The site on this DUF192 domain-containing protein posed a problem of mixed chemistry. Aromatic and aliphatic side chains lay among charges of both signs and exposed backbone groups, so a binder had to cover greasy surface while supplying partners for the polar atoms it buried.

The target sequence was: MLRLATALSVTAVLSGSVTFPHGRALIRTPQSTVTVRIEIAETTAQLQQGLMGRRSLAPRNGMAFLFATDTRGRFWMKDTTIPLSIAFWGKAGRILRILDMAPCRTDPCKVYDPHVAFRGALEVNRGAFARWGVHRGAVVTIRRT

The starting design, a 79-residue minibinder, was: MDEILKLFKKELVESPFIGPPPSDKEIAAMMEEVLEENGIEVSSKEFEEYFKKVKEFQERLYAALGREETKELIKEYGV

Backbone model:
Amino acid sequence: MLRLATALSVTAVLSGSVTFPHGRALIRTPQSTVTVRIEIAETTAQLQQGLMGRRSLAPRNGMAFLFATDTRGRFWMKDTTIPLSIAFWGKAGRILRILDMAPCRTDPCKVYDPHVAFRGALEVNRGAFARWGVHRGAVVTIRRT
Amino acid sequence: MDEILKLFKKELVESPFIGPPPSDKEIAAMMEEVLEENGIEVSSKEFEEYFKKVKEFQERLYAALGREETKELIKEYGV
């Protein structure tokens, strides 16, 4: 029951929360191009929500966080139960940093700061980049659907 | 502007929280890290006074996450 159009006296409000456009991340490595099916976070509300509340993520799925200008920031796993890896890339799409992130059930949560400016970030299941042969230097291109 | 307050605001502008909003504990933890990194000690009372101002600024930044308005907020913390 993803969407419920019911009277306000019923708790199943339409998921009038954030929806995410879909696309693909094409990650070029020296050996291959890896395709990741993505949801895209770009608006303030999308960036605020991310993968919060998700119970699982398919093996070749992820969420891309896209920024119009060079950005810095800290990511974290508040209310996120899936172990993730995150890759950050610059203006040219080159991956500058990859970090592994653990679910957080405490307060305060650990923050993950790449300490570089970035134009985008991709969250996937923890260890997926390594399994795909994706490391620093690989080039990410985002294709919207 | 107070130089200590500038350090807190600078940290938030240069490394904003992306994702869910931070709790009071998470804001306080960031402030403690900034103080430690700069070798600064403040009283409990001073910390609480700074905390109120930092939280207000954090809420403004968070409301503008991903938007150009953050440039205006950067200018404000630097004056």
């Amino acid at each position: 029951m993803l969407r419920l159009a019911t009277a306000l006296s019923v708790t199943a409000v339409l998921s009038g929360s954030v929806t995410f456009p879909h696309g693909r991340a094409l990650i070029r490595t020296p050996q291959s191009t890896v395709t990741v099916r993505i949801e895209i976070a770009e608006t303030t509300a999308q960036l605020q929500q991310g993968l919060m509340g998700r119970r699982s993520l398919a093996p070749r799925n992820g969420m891309a966080f896209l920024f119009a200008t060079d950005t810095r920031g800290r990511f974290w796993m508040k209310d996120t139960t899936i172990p993730l890896s995150i890759a950050f890339w610059g203006k040219a799409g080159r991956i500058l940093r990859i970090l592994d992130m653990a679910p957080c059930r405490t307060d305060p949560c650990k923050v993950y700061d790449p300490h570089v400016a970035f134009r985008g970030a991709l969250e996937v299941n923890r260890g997926a980049f390594a399994r795909w042969g994706v490391h620093r230097g690989a080039v990410v291109t985002i294709r919207r659907t | 502007m107070d130089e200590i307050l500038k350090l807190f605001k600078k940290e938030l502008v240069e490394s904003p929280f992306i994702g869910p909003p931070p709790s009071d504990k998470e804001i306080a933890a960031m402030m403690e890290e900034v103080l430690e990194e700069n070798g600064i000690e403040v009283s409990s009372k001073e910390f609480e006074e700074y905390f109120k101002k930092v939280k207000e600024f954090q809420e403004r930044l968070y409301a503008a996450l991903g938007r150009e308005e953050t440039k205006e907020l950067i200018k404000e913390y630097g004056v």

All structures and binding effects described here came from computation, and none was measured in an experiment. Each variant was built on the best design so far, called the parent, and compared with it.

At the start, a binder loop running from S15 to S23 lay across the site, pairing its backbone with the target's L47, R74 and W76. The binder's E11 and E26 formed salt bridges with the target's R74 and K78, while its Y62, L65 and R67 met the target helix bearing T44, L47 and Q48.

The short version for F17Q was a prediction of much worse binding. In the parent, this loop phenylalanine packed against the target's R74 and W76, whereas the variant could not be placed on the target with confidence. An aromatic ring offers a broad face to both tryptophan and arginine, and the flexible, polar glutamine was probably a poor substitute. The change was dropped.

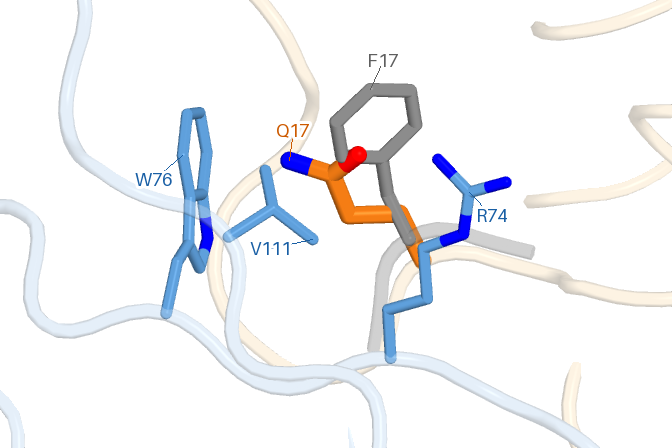
F17Q is shown with the old side chain in gray, the new one in orange and the target's R74, W76 and V111 in blue. These views use one predicted model apiece and draw its polar contacts as dashes; the text follows the consensus of the predictions, so the two can differ.

For the S15D+E26S variant, predicted affinity relative to the parent fell. The binder's S15 had hydrogen-bonded to the target's R74 and D113. E26, in the second helix, had packed against the target's W76 and P108, paired with K78 and hydrogen-bonded to the backbone of C109. No reliable pose emerged. An aspartate near D113 could have been repelled, and a serine at 26 could have lacked reach, but the two effects could not be separated.

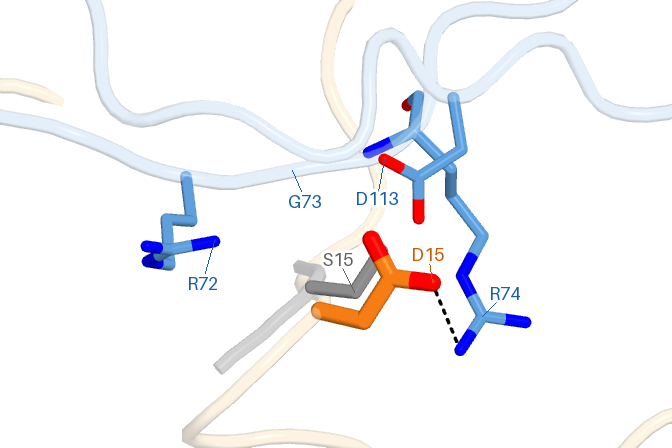
S15D is shown with the target's R72, G73, R74 and D113.

Modeled binding to the target, given P16H+K25N, dropped sharply. The loop residue P16 had rested on the target's R72 and G73 and made a backbone hydrogen bond with R74, while K25 in the second helix had lain against the target's D107. The variant's placement was uncertain. Losing proline may have loosened the loop, and losing lysine removed a positive charge beside an acid, so either could have contributed.

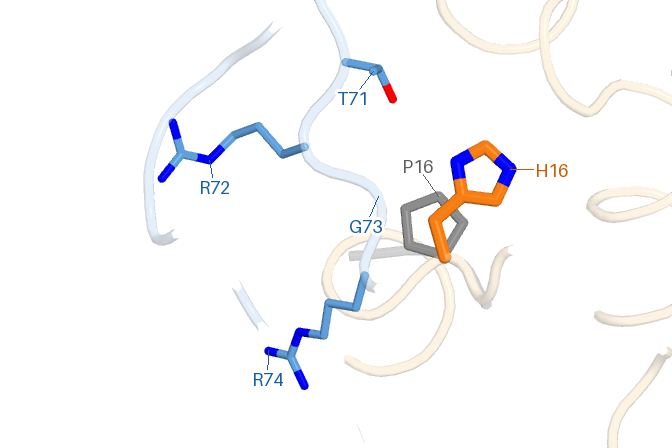
P16H is shown with the target's T71, R72, G73 and R74.

As for E26D+A64L, the binder ended up binding far better in the prediction, and this variant became the parent. The shorter D26 kept the glutamate's contacts with the target's W76, K78, P108 and C109, along with its proximity to the like-charged D107. In the third helix, L64 only grazed the target's T44, as alanine had. The contacts therefore did not explain the gain, and neither change could be credited alone.

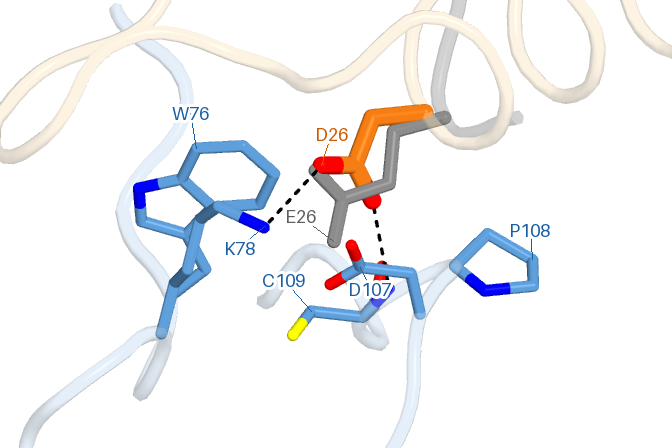
E26D is shown with the target's W76, K78, D107, P108 and C109.

The computed outcome of I18Q+D26F was a large loss of binding. The binder's I18 had packed against the target's F67, G73 and F75 while its backbone paired with R74. Glutamine brought a polar amide to that largely aromatic patch, and phenylalanine at 26 could make neither the salt bridge nor a side-chain hydrogen bond. Both were plausible costs, but the variant gave no trustworthy pose in which to examine them.

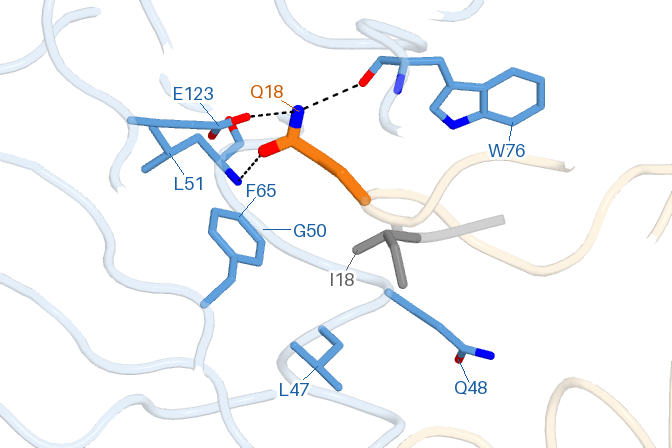
I18Q is shown with the target's L47, Q48, G50, L51, F65, W76 and E123.

With P21F, predicted affinity was retained at about the parent's level. Proline and phenylalanine alike made only glancing contact with the target's W76 and K78. Although this position lay within the binding loop, the added ring apparently found little to pack against, and the parent was kept.

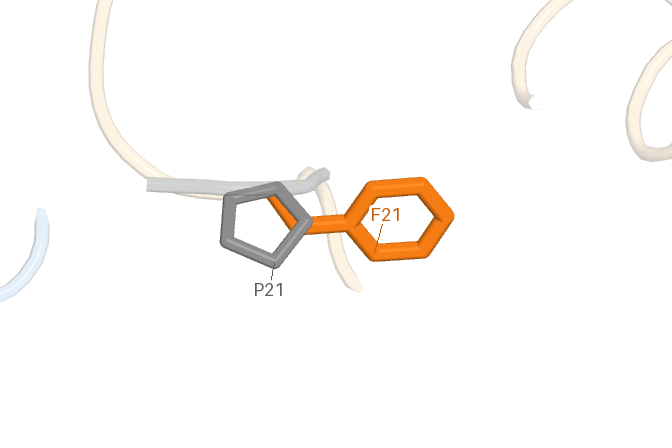
P21F is shown, with no target residue close enough to be drawn.

For D26K, the model pointed to worse binding. Lysine still touched the target's W76 and hydrogen-bonded to the backbone of C109, but the K78 salt bridge and the packing on P108 disappeared. The binder's nearby A29 also lost contact with P108. Reversing the charge removed the like-charge pairing with D107, yet a positive group near K78 and a looser fit against P108 seemed to outweigh that relief.

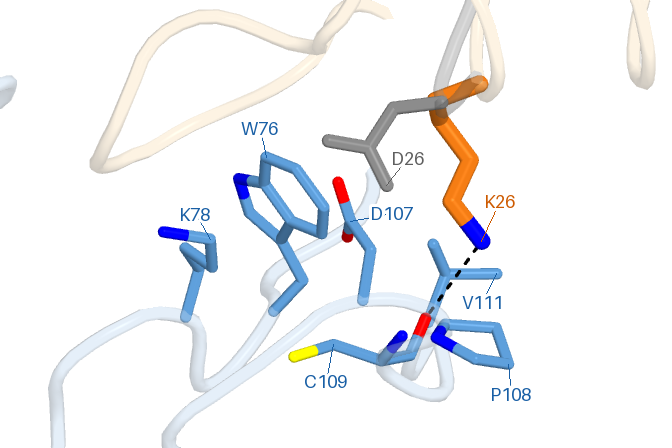
D26K is shown with the target's W76, K78, D107, P108, C109 and V111.

For D26F+K71E, expected affinity fell below the parent's. F26 packed against the target's W76 and V111 but gave up K78, P108 and C109. In the fourth helix, E71 hydrogen-bonded to the target's T69, which lysine had only brushed. Elsewhere the binder's E11 lost its salt bridge with R74, P16 left G73 and A29 left P108. These scattered losses suggested a shifted binder, though the shift could not be assigned to one change.

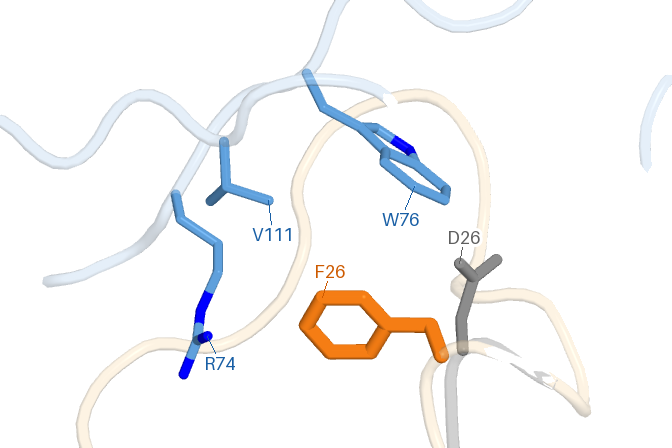
D26F is shown with the target's R74, W76 and V111, the old binder laid onto the new pose.

Given E11D, modeled binding rose, and the change was carried forward. This first-helix residue kept its salt bridge with the target's R74, and the binder's P20 gained contact with the target's D79. Aspartate carries the same charge on a shorter, less flexible side chain, so it may have held the ion pair at a lower cost in mobility.

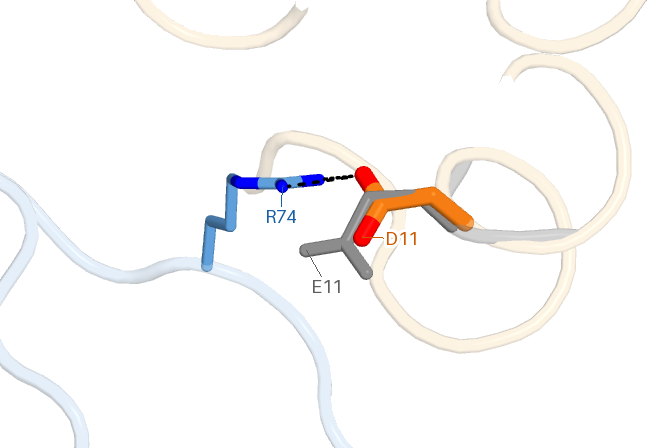
E11D is shown with the target's R74.

With K9L, the binder was predicted to bind better, and the variant became the parent. Neither lysine nor leucine at this first-helix position made steady contact with the target, but the neighborhood rearranged. The binder's D11 gained a backbone hydrogen bond to the target's R74. S15 moved its backbone-directed hydrogen bond from the target's R72 to R74, and its packing from R74 to G73, while I18 lost contact with the target's F65. Any benefit was presumably indirect, perhaps through the seating of the helix ahead of the loop.

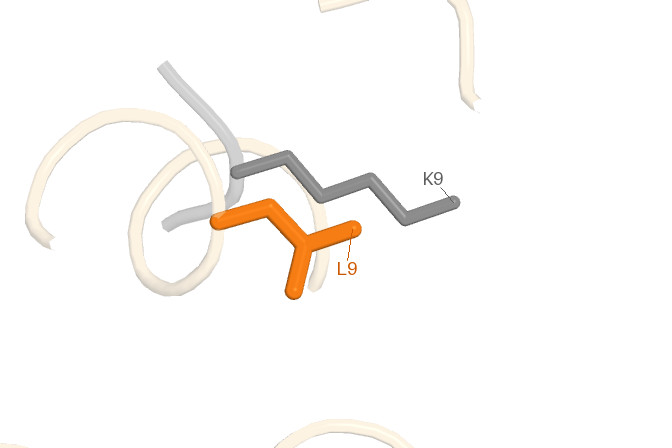
K9L is shown, with no target residue close enough to be drawn.

The predicted outcome of R67S was a large loss of binding. By this stage the binder's R67, in a loop after the third helix, only skimmed the target's T44, and serine made no lasting contact. That small difference hardly explained the result. However, the contacts that D11 and S15 had gained with K9L vanished, S15 returned to its earlier arrangement, and I18 picked up packing on the target's R74. The short side chain may have altered how the whole binder sat.

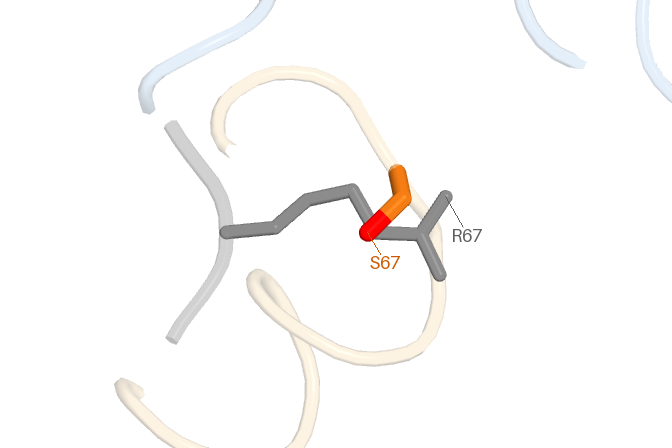
R67S is shown with the old binder laid onto the new pose and no target residue close enough to be drawn.

Computed affinity was essentially retained with D26Q, and the parent stayed. Glutamine kept the packing on the target's W76 and P108 and the hydrogen bond to C109, and the binder's P20 gained packing on W76. The neutral amide gave up both the attraction to K78 and the repulsion from D107, which may have roughly canceled. The salt bridge thus appeared dispensable.

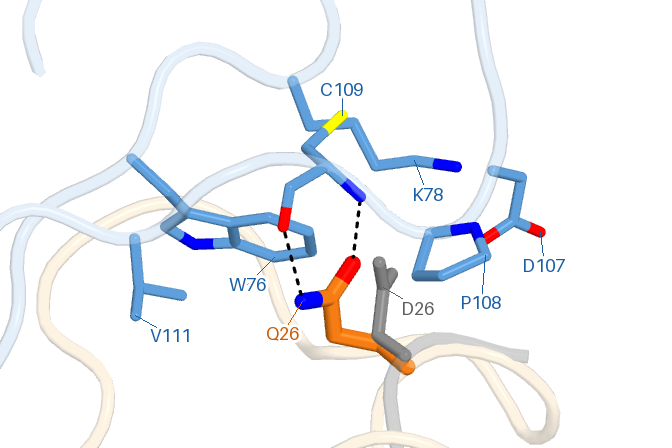
D26Q is shown with the target's W76, K78, D107, P108, C109 and V111.

The short version for E14D+P21K was likely better binding, and both changes were carried forward. Position 14, at the end of the first helix, remained at the fringe of the target's R72, and position 21 remained at the fringe of W76 and K78. The contacts offered no explanation for the gain and no way to divide it between the changes.

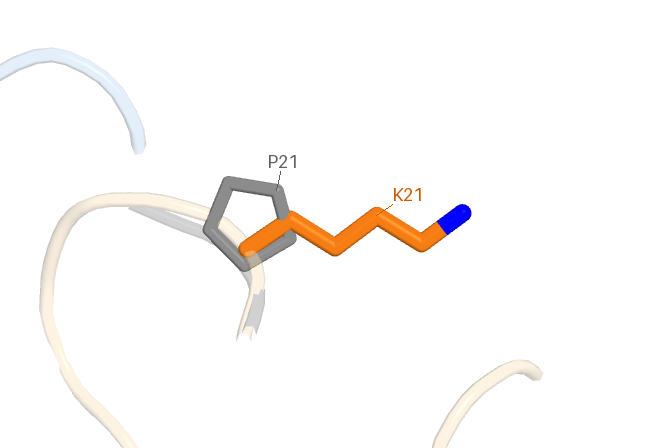
P21K is shown, with no target residue close enough to be drawn.

When D26Q was made in this new parent, predicted affinity stayed level. Glutamine again traded away the target's K78 salt bridge and the closeness of like charge at D107 while holding W76 and C109. It also reached P108, which the parent's aspartate no longer did, and the binder's P20 gained packing on W76. These additions brought no clear advantage, so D26 remained.

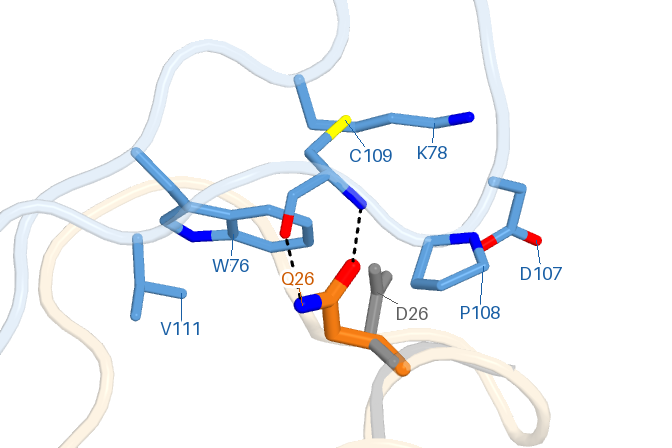
D26Q in the updated parent is shown with the target's W76, K78, D107, P108, C109 and V111.

Modeled binding, given F17R+L65A, dropped steeply, and no dependable pose was found. The binder's F17 had packed against the target's R74, W76 and V111. Its L65, just past the third helix, had packed against L47 and Q48 and made a backbone hydrogen bond to T44. Arginine brought positive charge toward R74, and alanine removed most of a hydrophobic side chain. The result agreed with F17Q, but left the separate cost of L65A unknown.

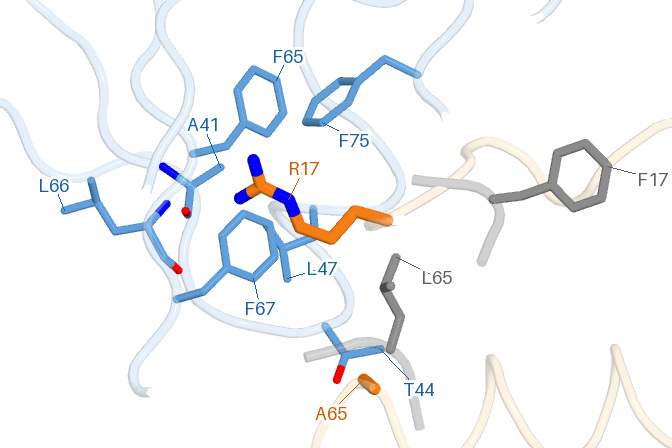
F17R+L65A is shown laid onto the earlier design's pose, with the target's A41, T44, L47, F65, L66, F67 and F75.

As for S23T, the binder was expected to bind about as well as before, and the change was not kept. Threonine preserved this loop position's hydrogen bond to the target's D107 and added some packing against it. The shared hydroxyl probably did the useful work, with the extra methyl group merely tolerated.

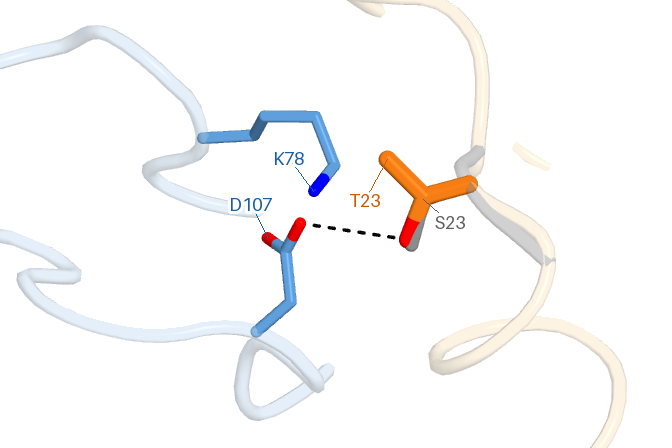
S23T is shown with the target's K78 and D107.

The computed outcome of R67M was no real change in binding, so the parent stood. Methionine, like arginine, made only marginal contact with the target's T44. Taken with R67S, this suggested that a long side chain mattered more at this binder position than a positive charge did.

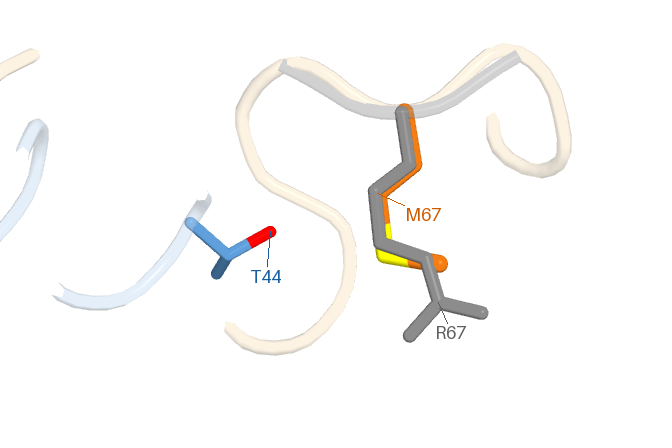
R67M is shown with the target's T44.

The best design overall carried K9L+E11D+E14D+P21K+E26D+A64L. It had a confidently modeled interface and was predicted to bind far better than the starting design.

Its sequence was: MDEILKLFLKDLVDSPFIGPKPSDKDIAAMMEEVLEENGIEVSSKEFEEYFKKVKEFQERLYALLGREETKELIKEYGV

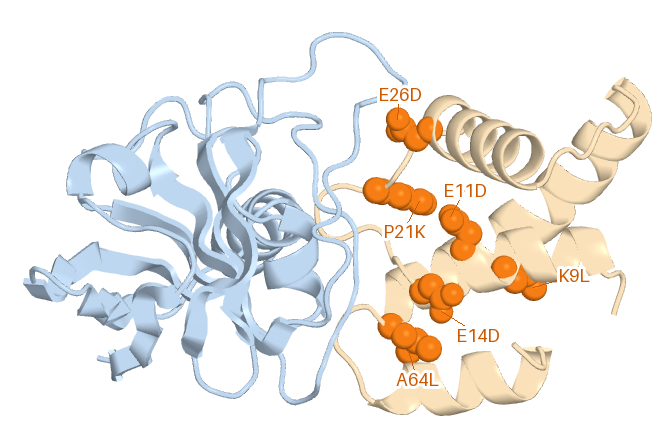
The final complex is shown with the target in pale blue, the binder in pale orange and the side chains that differ from the start as orange spheres.

For this target, the predictions favored keeping the central loop, whose backbone paired with the target's L47, R74 and W76. They favored an aromatic residue at binder position 17, against R74, W76 and V111, and were consistent with a hydrophobic one at 18, against F67, F75 and F118. The binder's S15, P16, I18, K25 and L65 were changed only in pairs, all predicted to bind worse, so keeping them was prudent although their individual worth remained unresolved.

Around that core, the predictions favored aspartate at binder position 11 facing the target's R74, serine or threonine at 23 facing D107, and aspartate or glutamine at 26 beside W76 and the C109 backbone. Away from close contact, they favored leucine at 9 and a long side chain at 67, while L64, D14 and K21 had support only as members of pairs. The choices they disfavored were glutamine at 17, lysine at 26 and serine at 67, and, on evidence from paired changes alone, arginine at 17 and phenylalanine at 26.